Q: What is the target, and where does the binder sit?

A: It is a DUF2750 domain-containing protein from Gammaproteobacteria. The binder, a nanobody, covers a site where acidic loops border a helix and a hydrophobic patch. All structures and binding effects described here are computed, not measured.

Q: Here is the target: MSDTLNDTAQFTPEQRLSYLVKECIANKQVWILTDQDGCVMLNTEDEDCTPVWPSEAFAQAWATGEWSECEPKAIDLKTWHSRWTHGLEDDDVAIAVFPSEDEEGLVISAQEFDFELKTKAKK

And the starting nanobody, numbered sequentially rather than by an antibody scheme: QLQLVESGGGLVQAGGSLRLSCTASGSYLRMGWFRQGPGKEREFVASILVRRGKTYYVDSVKGRFTISRDNAKNTLYLQMNSLKSEDTAVYYCAARTRFDPGDFTHWGKGTRVTVSS

The predicted pose of the binder on its target:
């Protein structure tokens, strides 16, 4: 557990995306951070996005400060493909890829993330 | 405190028009209108993405109803034209502050619209 957190600390943004996709496929789920109002939102002048993580531990580690009352939640890949990708596209909400305390990571569309999951799962 | 307050409902003859307003006290990702007619389940009418302005309508109101928003006043509108008796319902303003693939999370108390012939 702690070795995995240390191993990713120096990942580039692209390495974080690759790791996220691989882990989501292997575990057949995507981790979000949520409370009674819905998913955590990271808003900029240009985009609204929600962060996702490869595991409960990573999501929990990010849930500090103003997010300390939020809880990790796993969304299975079937539900992600059928409901989450579609809903995110309808609301124009992008994906913040595996953010950490010091780095917000890449921001990609829900459709692009869905494509990565489907494409890499065939391999 | 997040609150949604509707106004503008009333009695109107078929073929007439009304404009509903919904004043809001917070920031939202999506806002919309739902309605519940006598003896019916609540149904979606229209919604708008607050920041991007993209709109969505149920087929039965397309071309007759227009959803819009005044960002400066944080007010959502529903312009209802060519009203029919089937539009009689309590109209609810709804919103969500964050993404959720489920239902809207914040609701007003509603405003009644009655369309008479």
């Amino acid at each position: 557990m702690s070795d995995t957190l240390n191993d990713t600390a120096q990942f580039t943004p692209e390495q974080r995306l690759s790791y996220l996709v691989k882990e989501c496929i292997a575990n057949k789920q995507v981790w979000i951070l949520t409370d009674q109002d819905g998913c955590v939102m990271l808003n900029t002048e240009d985009e609204d996005c929600t962060p996702v993580w490869p595991s409960e531990a990573f999501a929990q580690a990010w849930a500090t400060g103003e997010w300390s009352e939020c809880e990790p939640k796993a969304i299975d890949l079937k539900t992600w493909h059928s409901r989450w990708t579609h809903g995110l596209e309808d609301d124009d909400v992008a994906i913040a890829v595996f953010p950490s305390e010091d780095e917000e990571g890449l921001v990609i569309s829900a459709q692009e993330f869905d494509f990565e999951l489907k494409t890499k799962a065939k391999k | 405190q997040l609150q949604l307050v509707e106004s503008g409902g009333g009695l109107v003859q078929a073929g007439g028009s009304l404009r509903l307003s919904c004043t809001a006290s917070g920031s939202y990702l999506r806002m919309g209108w739902f309605r519940q007619g006598p003896g019916k389940e609540r149904e979606f009418v229209a919604s708008i993405l607050v920041r991007r302005g993209k709109t969505y309508y149920v087929d039965s109101v397309k071309g007759r109803f227009t959803i819009s928003r005044d960002n400066a006043k944080n007010t959502l509108y529903l312009q209802m034209n060519s009203l029919k008796s089937e539009d009689t319902a309590v109209y609810y303003c709804a919103a969500r502050t964050r993404f959720d693939p489920g239902d809207f999370t914040h609701w007003g108390k509603g405003t009644r619209v009655t369309v008479s012939s």

With that as the template, what does Arg52Gly + Arg98Gly do?

A: Binder Arg52 reaches target Asp46 and Asp92, while binder Arg98 pairs with target Asp35 and lies along the adjoining loop. The mutant ranks lower and has no reliable pose. Losing two positive charges probably costs attraction to this acidic surface.

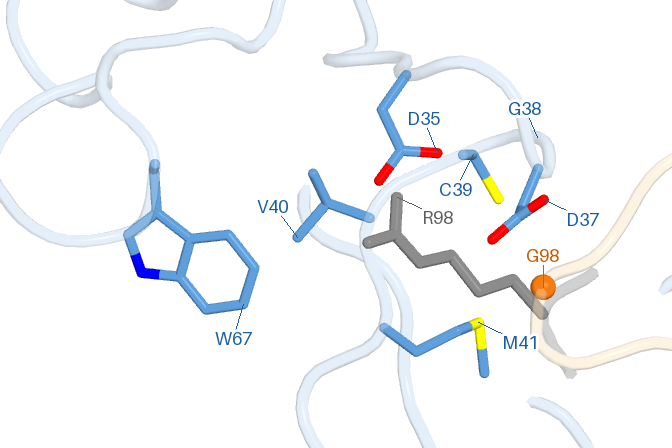
Arg98Gly is shown with the old side chain gray, the new residue orange and target residues, including Asp35, Asp37 and Met41, blue. Here and below, any dashes link polar atoms that lie close in one sampled model; the text goes by what most predictions agree on, which may be fewer bonds.

Q: What about Leu29Arg + Tyr56Leu + Phe99Ser?

A: Binder Leu29 touches target Met41, Asp91 and Val93; Tyr56 hydrogen-bonds to the target's Asp90 backbone; Phe99 rests against target Trp84, Gly87, Leu88 and Asp91. The combination is expected to hurt. Its placement is uncertain, but polar replacements plausibly suit the hydrophobic patch poorly.

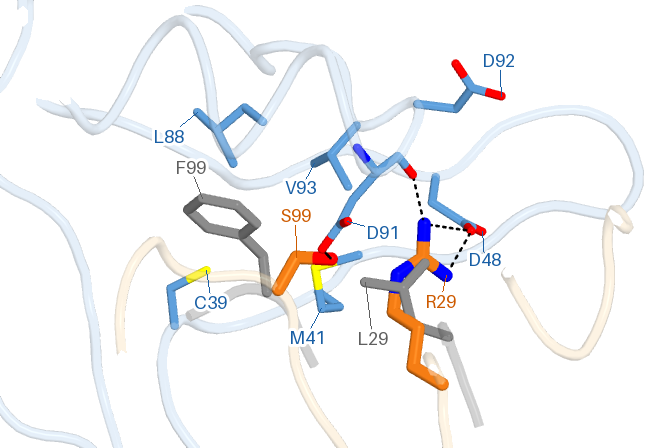
Phe99Ser and Leu29Arg appear beside target Met41, Leu88 and Val93.

Q: And Leu49Tyr alone?

A: The leucine lies against target Asp91 and Asp92. This mutant ranks far lower, with no dependable pose. A bulky ring may not fit there.

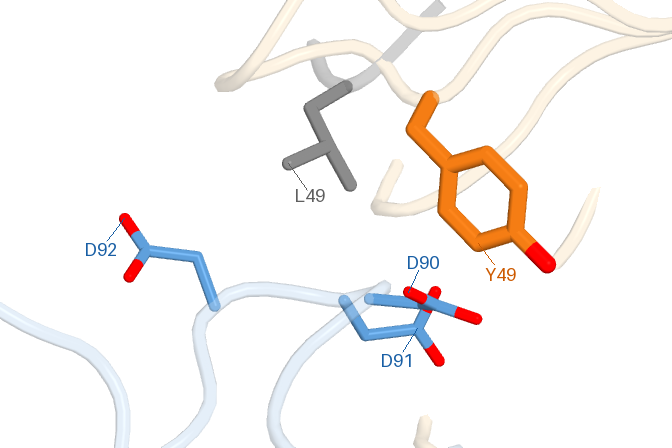
Leu49Tyr is shown near target Asp90, Asp91 and Asp92.

Q: How does Arg96Met fare?

A: The arginine forms a salt bridge with target Asp91. By the model, the mutant is much less likely to bind. Its contacts are unresolved, but methionine is long and uncharged, suggesting that the charge matters.

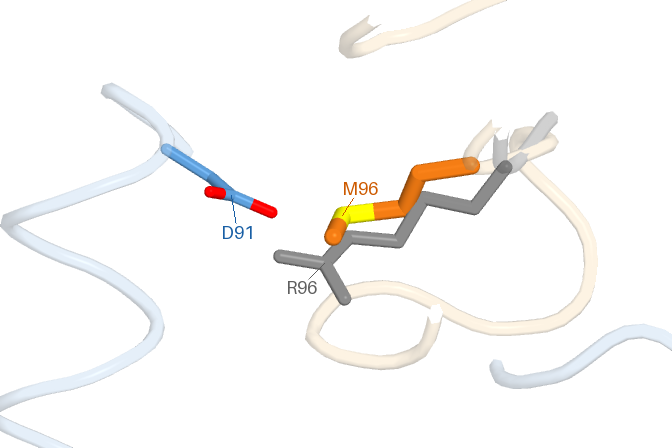
Arg96Met is overlaid on the template's pose beside target Asp91.

Q: What happens with Arg30Asn + Arg52Lys + Arg98Glu?

A: These arginines pair with target Asp91, Asp92 and Asp35, respectively. The mutant ranks far lower and cannot be placed confidently. Removing one positive charge and reversing another probably works against the acidic site.

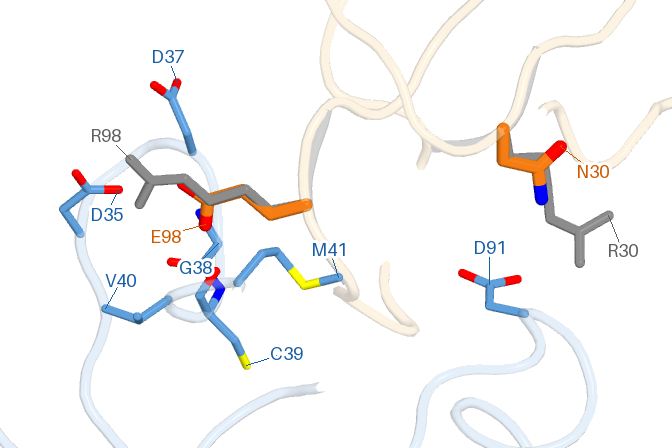
Arg98Glu and Arg30Asn are overlaid on the template's pose near target Asp35, Asp37 and Asp91.

Q: And Arg30Glu + Arg52Tyr + Pro101Lys?

A: Besides their salt bridges, the arginines hydrogen-bond to the backbone of target Asp90 and Asp46; the proline touches target Trp84. This set is expected to hurt greatly. No clear pose emerges, though repulsion between the glutamate and target Asp91 could contribute.

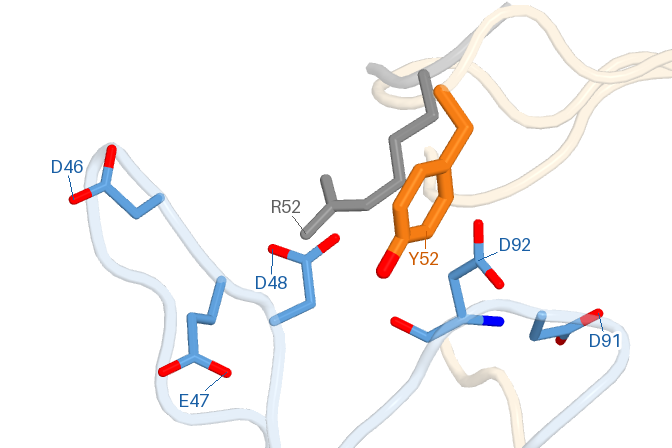
Arg52Tyr is overlaid on the template's pose near target Asp46 and Asp92.

Q: What does Phe99Trp do?

A: The phenylalanine occupies the hydrophobic patch, and its backbone hydrogen-bonds to that of target Cys39. Tryptophan ranks lower, leaving the pose uncertain. Its larger ring may exceed the available space.

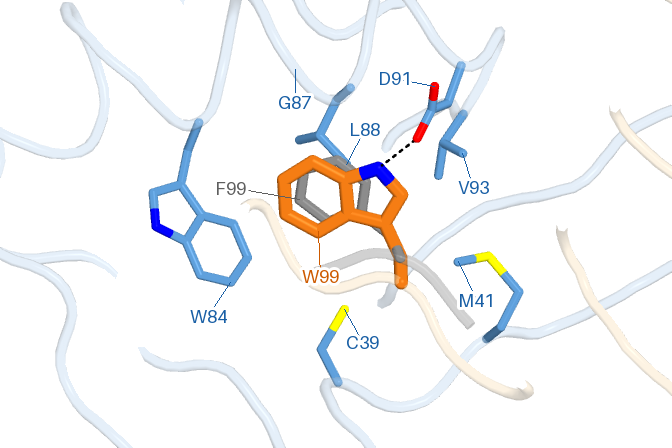
Phe99Trp is shown among target Met41, Trp84 and Leu88.

Q: How about Leu29Phe + Arg52Gly + Phe99His?

A: Binder Leu29 and Phe99 cover the hydrophobic patch, and Arg52 pairs with target Asp92. The model makes this mutant less likely to bind and gives no trustworthy pose. Altered packing and lost charge are both possible causes.

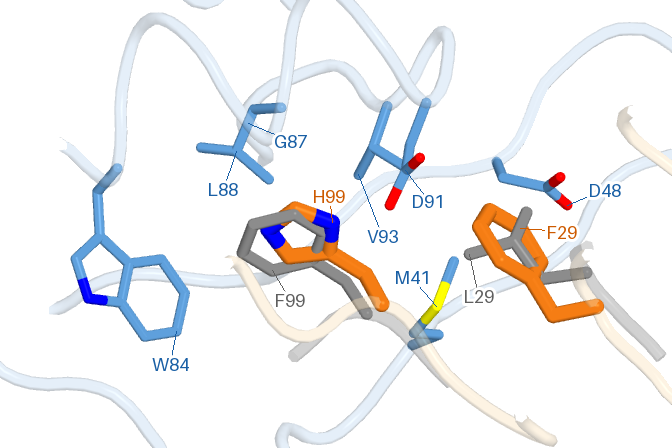
Phe99His and Leu29Phe appear with target Met41, Trp84 and Val93.

Q: And Arg52Met + Phe99Ile?

A: The arginine reaches target Asp46 and Asp92, and the ring lies against the target's helix. The pair ranks far lower, without a settled pose. Branched isoleucine may replace a flat ring poorly, but the charge is lost too.

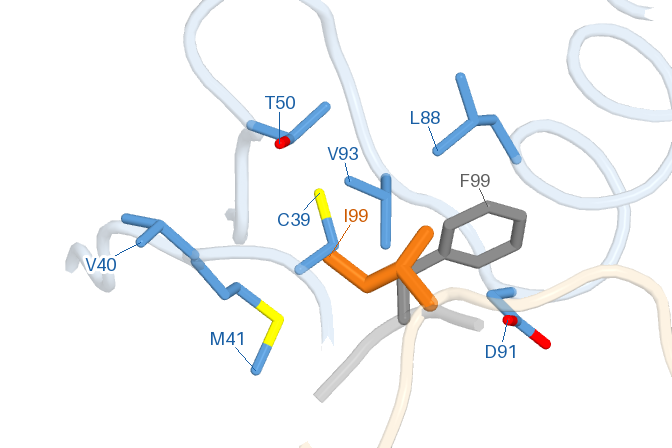
Phe99Ile is shown near target Cys39, Met41 and Leu88.

Q: What about Val50Ala?

A: The valine has no consistent contact with the target. The mutant ranks far higher and becomes the template. Alanine makes no steady contact either, but binder Arg51 gains packing and a backbone hydrogen bond with target Glu47, while binder Leu49 loses touch with target Asp92. The smaller side chain may let its neighbours settle differently.

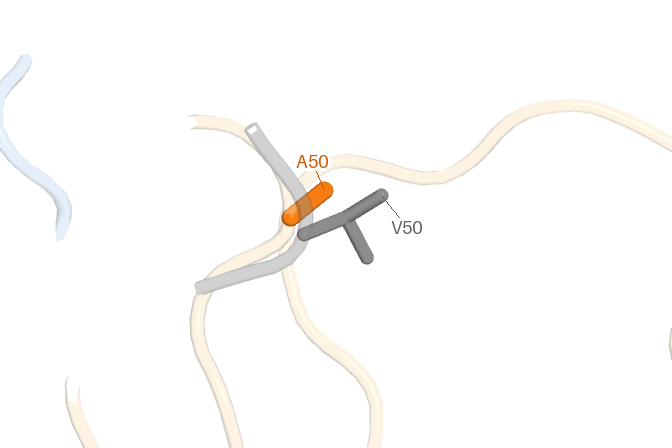
Val50Ala is shown with no target residue close enough to draw.

Q: What does Asp100Tyr + Thr105Lys do from there?

A: The aspartate grazes target Gly38, and the threonine rests on target Asp37. The pair is expected to help, and both substitutions enter the template. The tyrosine lies against target Gly38 and Trp84 and hydrogen-bonds to target Lys73, whereas the new lysine only brushes target Gln36 and Asp37. The added aromatic packing could explain the gain, although neither substitution is isolated.

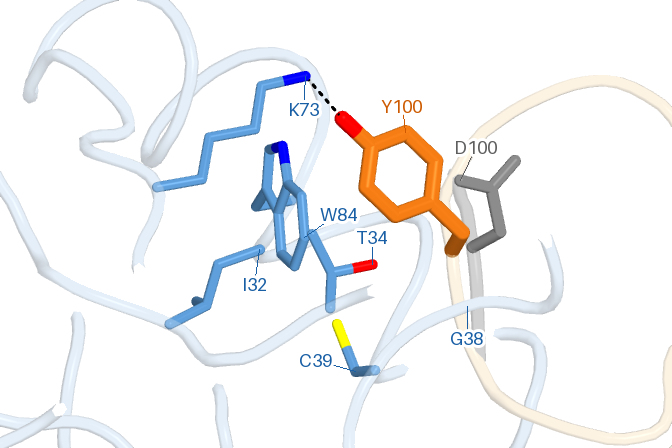
Asp100Tyr appears with target Gly38, Lys73 and Trp84.

Q: And Tyr56Lys + Phe99Leu?

A: The tyrosine bonds to the target's Asp90 backbone, and the phenylalanine spans the patch from target Trp84 to Val93. By the model, binding is much less likely. No reliable pose results; leucine may fill the patch less completely.

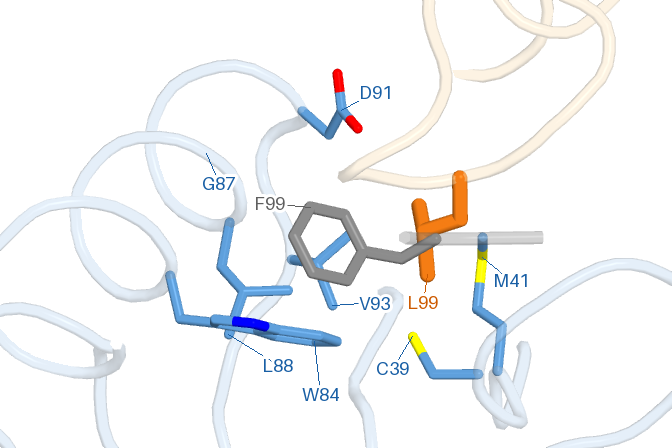
Phe99Leu is shown among target Trp84, Leu88 and Val93.

Q: How does Leu29Phe + Phe99His + Tyr100Asp fare?

A: The leucine and phenylalanine share the hydrophobic patch, while the tyrosine touches target Gly38, Lys73 and Trp84. The mutant ranks far lower. Binder Phe29 keeps the leucine's partners, and His99 stays in the patch, hydrogen-bonding to target Asp91, but the aspartate retains only target Gly38. Binder Arg51 and Arg98 also lose some packing. Burying a polar ring and removing the tyrosine may both be costly.

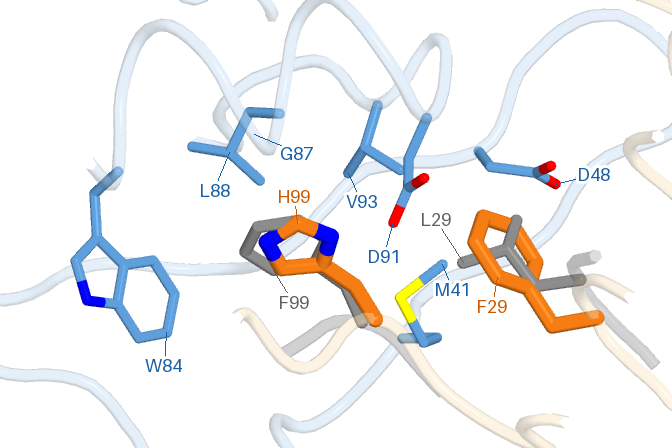
Phe99His and Leu29Phe are shown near target Met41, Leu88 and Asp91.

Q: What about Tyr56Ala + Thr97Arg + Lys105Thr?

A: The tyrosine bonds to the target's Asp90 backbone, while the threonine and lysine only skim target Asp37. This mutant is more likely to bind, by the model, and becomes the template. Binder Arg97 forms a salt bridge with target Asp37; Ala56 and Thr105 make little or no target contact. Binder Lys54 takes over the bond to target Asp90, and replaces binder Arg52 in pairing with target Asp92. The new charge pair plausibly helps while Lys54 compensates for the tyrosine, but the contributions cannot be separated.

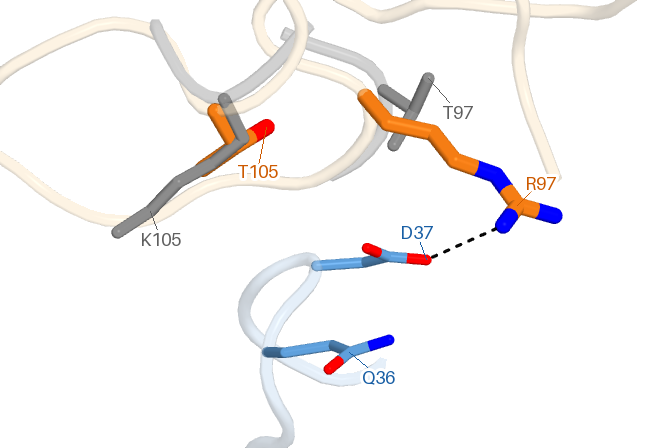
Thr97Arg and Lys105Thr appear beside target Gln36 and Asp37.

Q: And Arg96Tyr + Phe99Tyr + Tyr100Asp?

A: The old residues meet the target at Asp91, at the hydrophobic patch, and at Lys73 and Trp84, respectively. These substitutions are expected to hurt greatly. Binder Tyr96 offers target Asp91 a hydrogen bond instead of a salt bridge. Binder Tyr99 stays in the patch, Asp100 makes no steady contact, and Arg98 loses hydrogen bonds to the target's backbone. A poorer charge match and a looser hold on the loop probably combine.

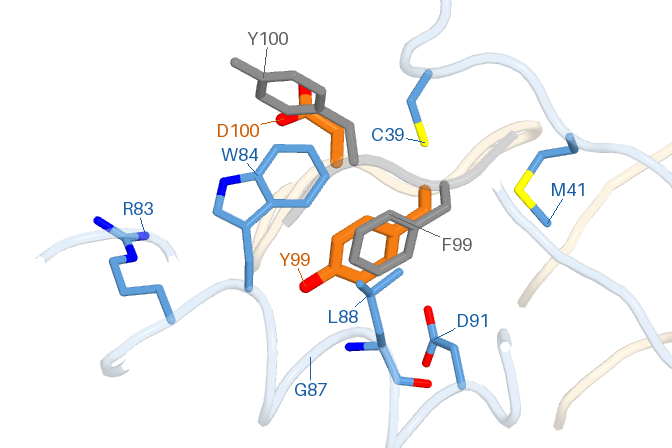
Phe99Tyr and Tyr100Asp are shown near target Cys39, Trp84 and Leu88.

Q: What happens with Arg51Tyr + Pro101Lys?

A: The arginine pairs with target Asp48 and hydrogen-bonds to the backbone of target Thr44, Glu45 and Glu47; the proline touches target Trp84. The mutant ranks far lower, with its pose unresolved. Tyrosine probably cannot reproduce arginine's fan of hydrogen bonds, and losing proline may loosen the binder's loop.

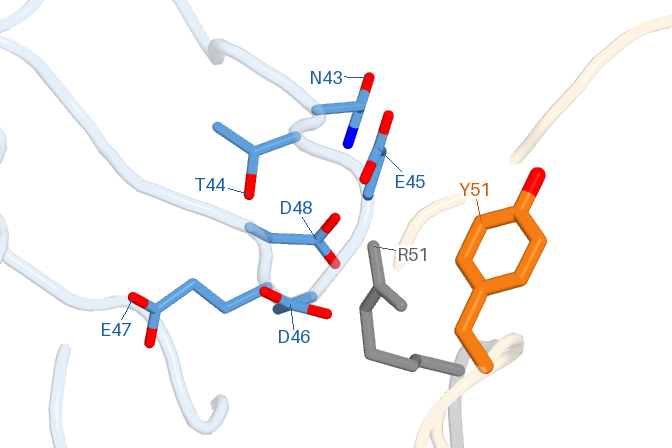
Arg51Tyr appears beside the target loop from Asn43 to Asp48.

Q: How about Arg96His + Tyr100Phe + His106Asp?

A: The arginine pairs with target Asp91, the tyrosine meets target Lys73 and Trp84, and the histidine grazes target Asp37. The set is expected to hurt. Binder His96 hardly reaches target Asp91, Phe100 keeps target Trp84 but lacks the hydroxyl for Lys73, and binder Asp106 has no steady partner. Binder Lys54 also loses its salt bridge. These lost polar contacts are a likely cause.

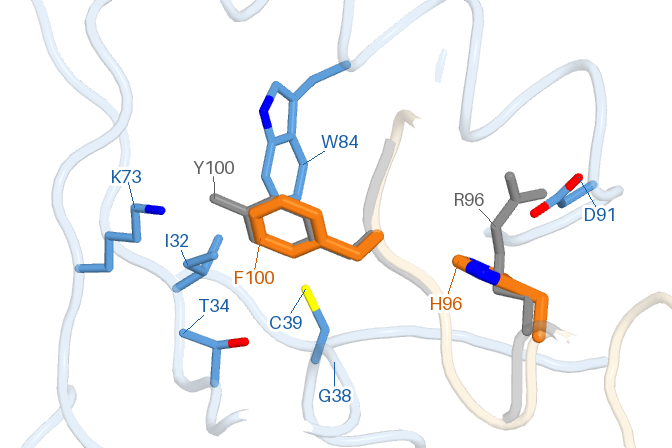
Tyr100Phe and Arg96His are shown with target Lys73, Trp84 and Asp91.

Q: And Leu49Tyr + Arg51Lys + Arg98Leu?

A: The leucine touches target Asp91 and Asp92, while the arginines grip the target loops around Asp48 and Asp37. The model finds this mutant far less likely to bind and cannot place it reliably. Leu49Tyr is unfavourable alone in the starting design, and disturbing both loop networks probably adds to that.

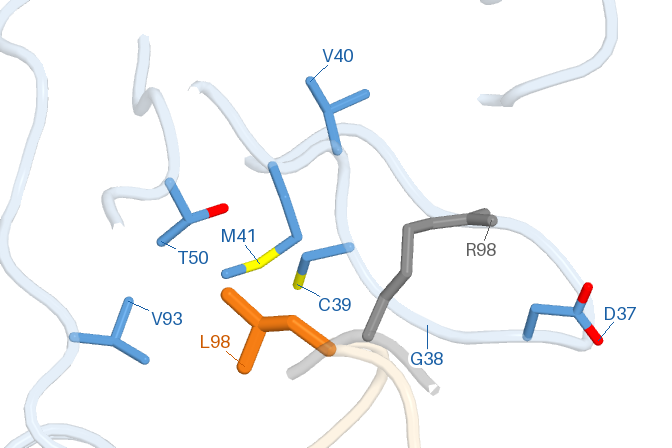
Arg98Leu is overlaid on the template's pose near target Asp37, Cys39 and Met41.

Q: What does Arg97Gln + Tyr100Asp do?

A: The arginine pairs with target Asp37, and the tyrosine meets target Lys73 and Trp84. The mutant ranks lower. Glutamine only brushes target Asp37, and the new aspartate has no consistent contact. Binder Arg52 regains its bridge to target Asp92 but loses target Asp46. Less positive charge and less aromatic packing plausibly account for the drop.

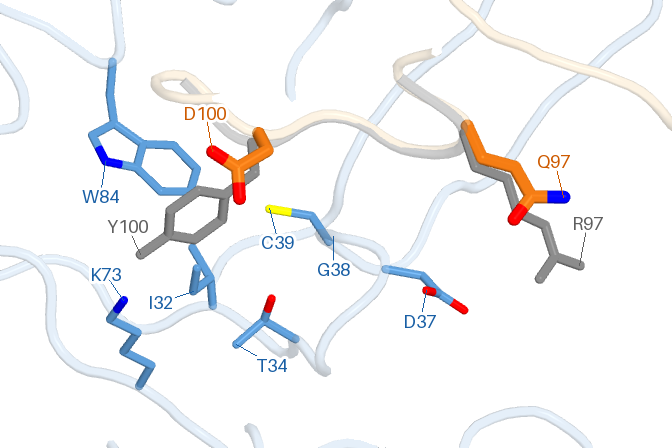
Tyr100Asp and Arg97Gln appear near target Asp37, Lys73 and Trp84.

Q: Which design comes out best overall?

A: The template carrying Val50Ala + Tyr56Ala + Thr97Arg + Asp100Tyr, with position 105 back to threonine. It ranks far higher than the start, and its interface is confidently predicted.

Its sequence is: QLQLVESGGGLVQAGGSLRLSCTASGSYLRMGWFRQGPGKEREFVASILARRGKTAYVDSVKGRFTISRDNAKNTLYLQMNSLKSEDTAVYYCAARRRFYPGDFTHWGKGTRVTVSS

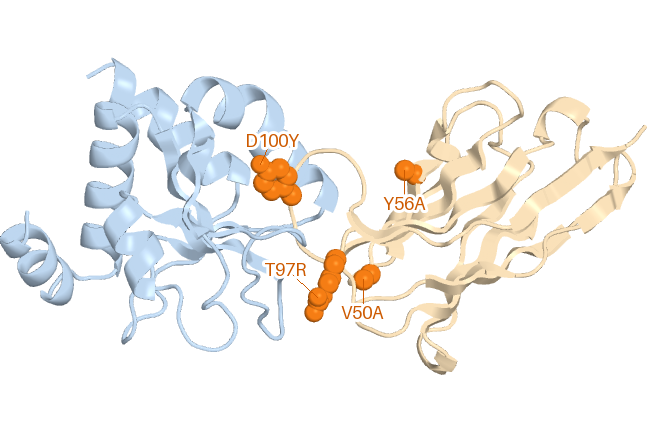
The whole final complex shows the target in pale blue and the binder in pale orange, with side chains that differ from the start as orange spheres.

Q: What does this target want from a binder?

A: The predictions favour positive side chains around a closely fitted hydrophobic centre. Binder Arg30 and Arg96 pair with target Asp91, Arg51 with target Asp48, Lys54 with target Asp92, and Arg97 and Arg98 with the target's Asp35 to Asp37 stretch. Binder Leu29 and Phe99 cover the hydrophobic patch, while Tyr100 and Pro101 lie against target Trp84, the tyrosine's hydroxyl reaching target Lys73.

Single substitutions give the clearest guidance: the binder is predicted to do better with leucine than tyrosine at 49, alanine than valine at 50, arginine than methionine at 96, and phenylalanine than tryptophan at 99. The other preferences are inferred from contacts and combined changes. Overall, the predictions argue against removing the interface arginines, adding acidic residues that face the site, or changing the size or polarity of the ring at 99.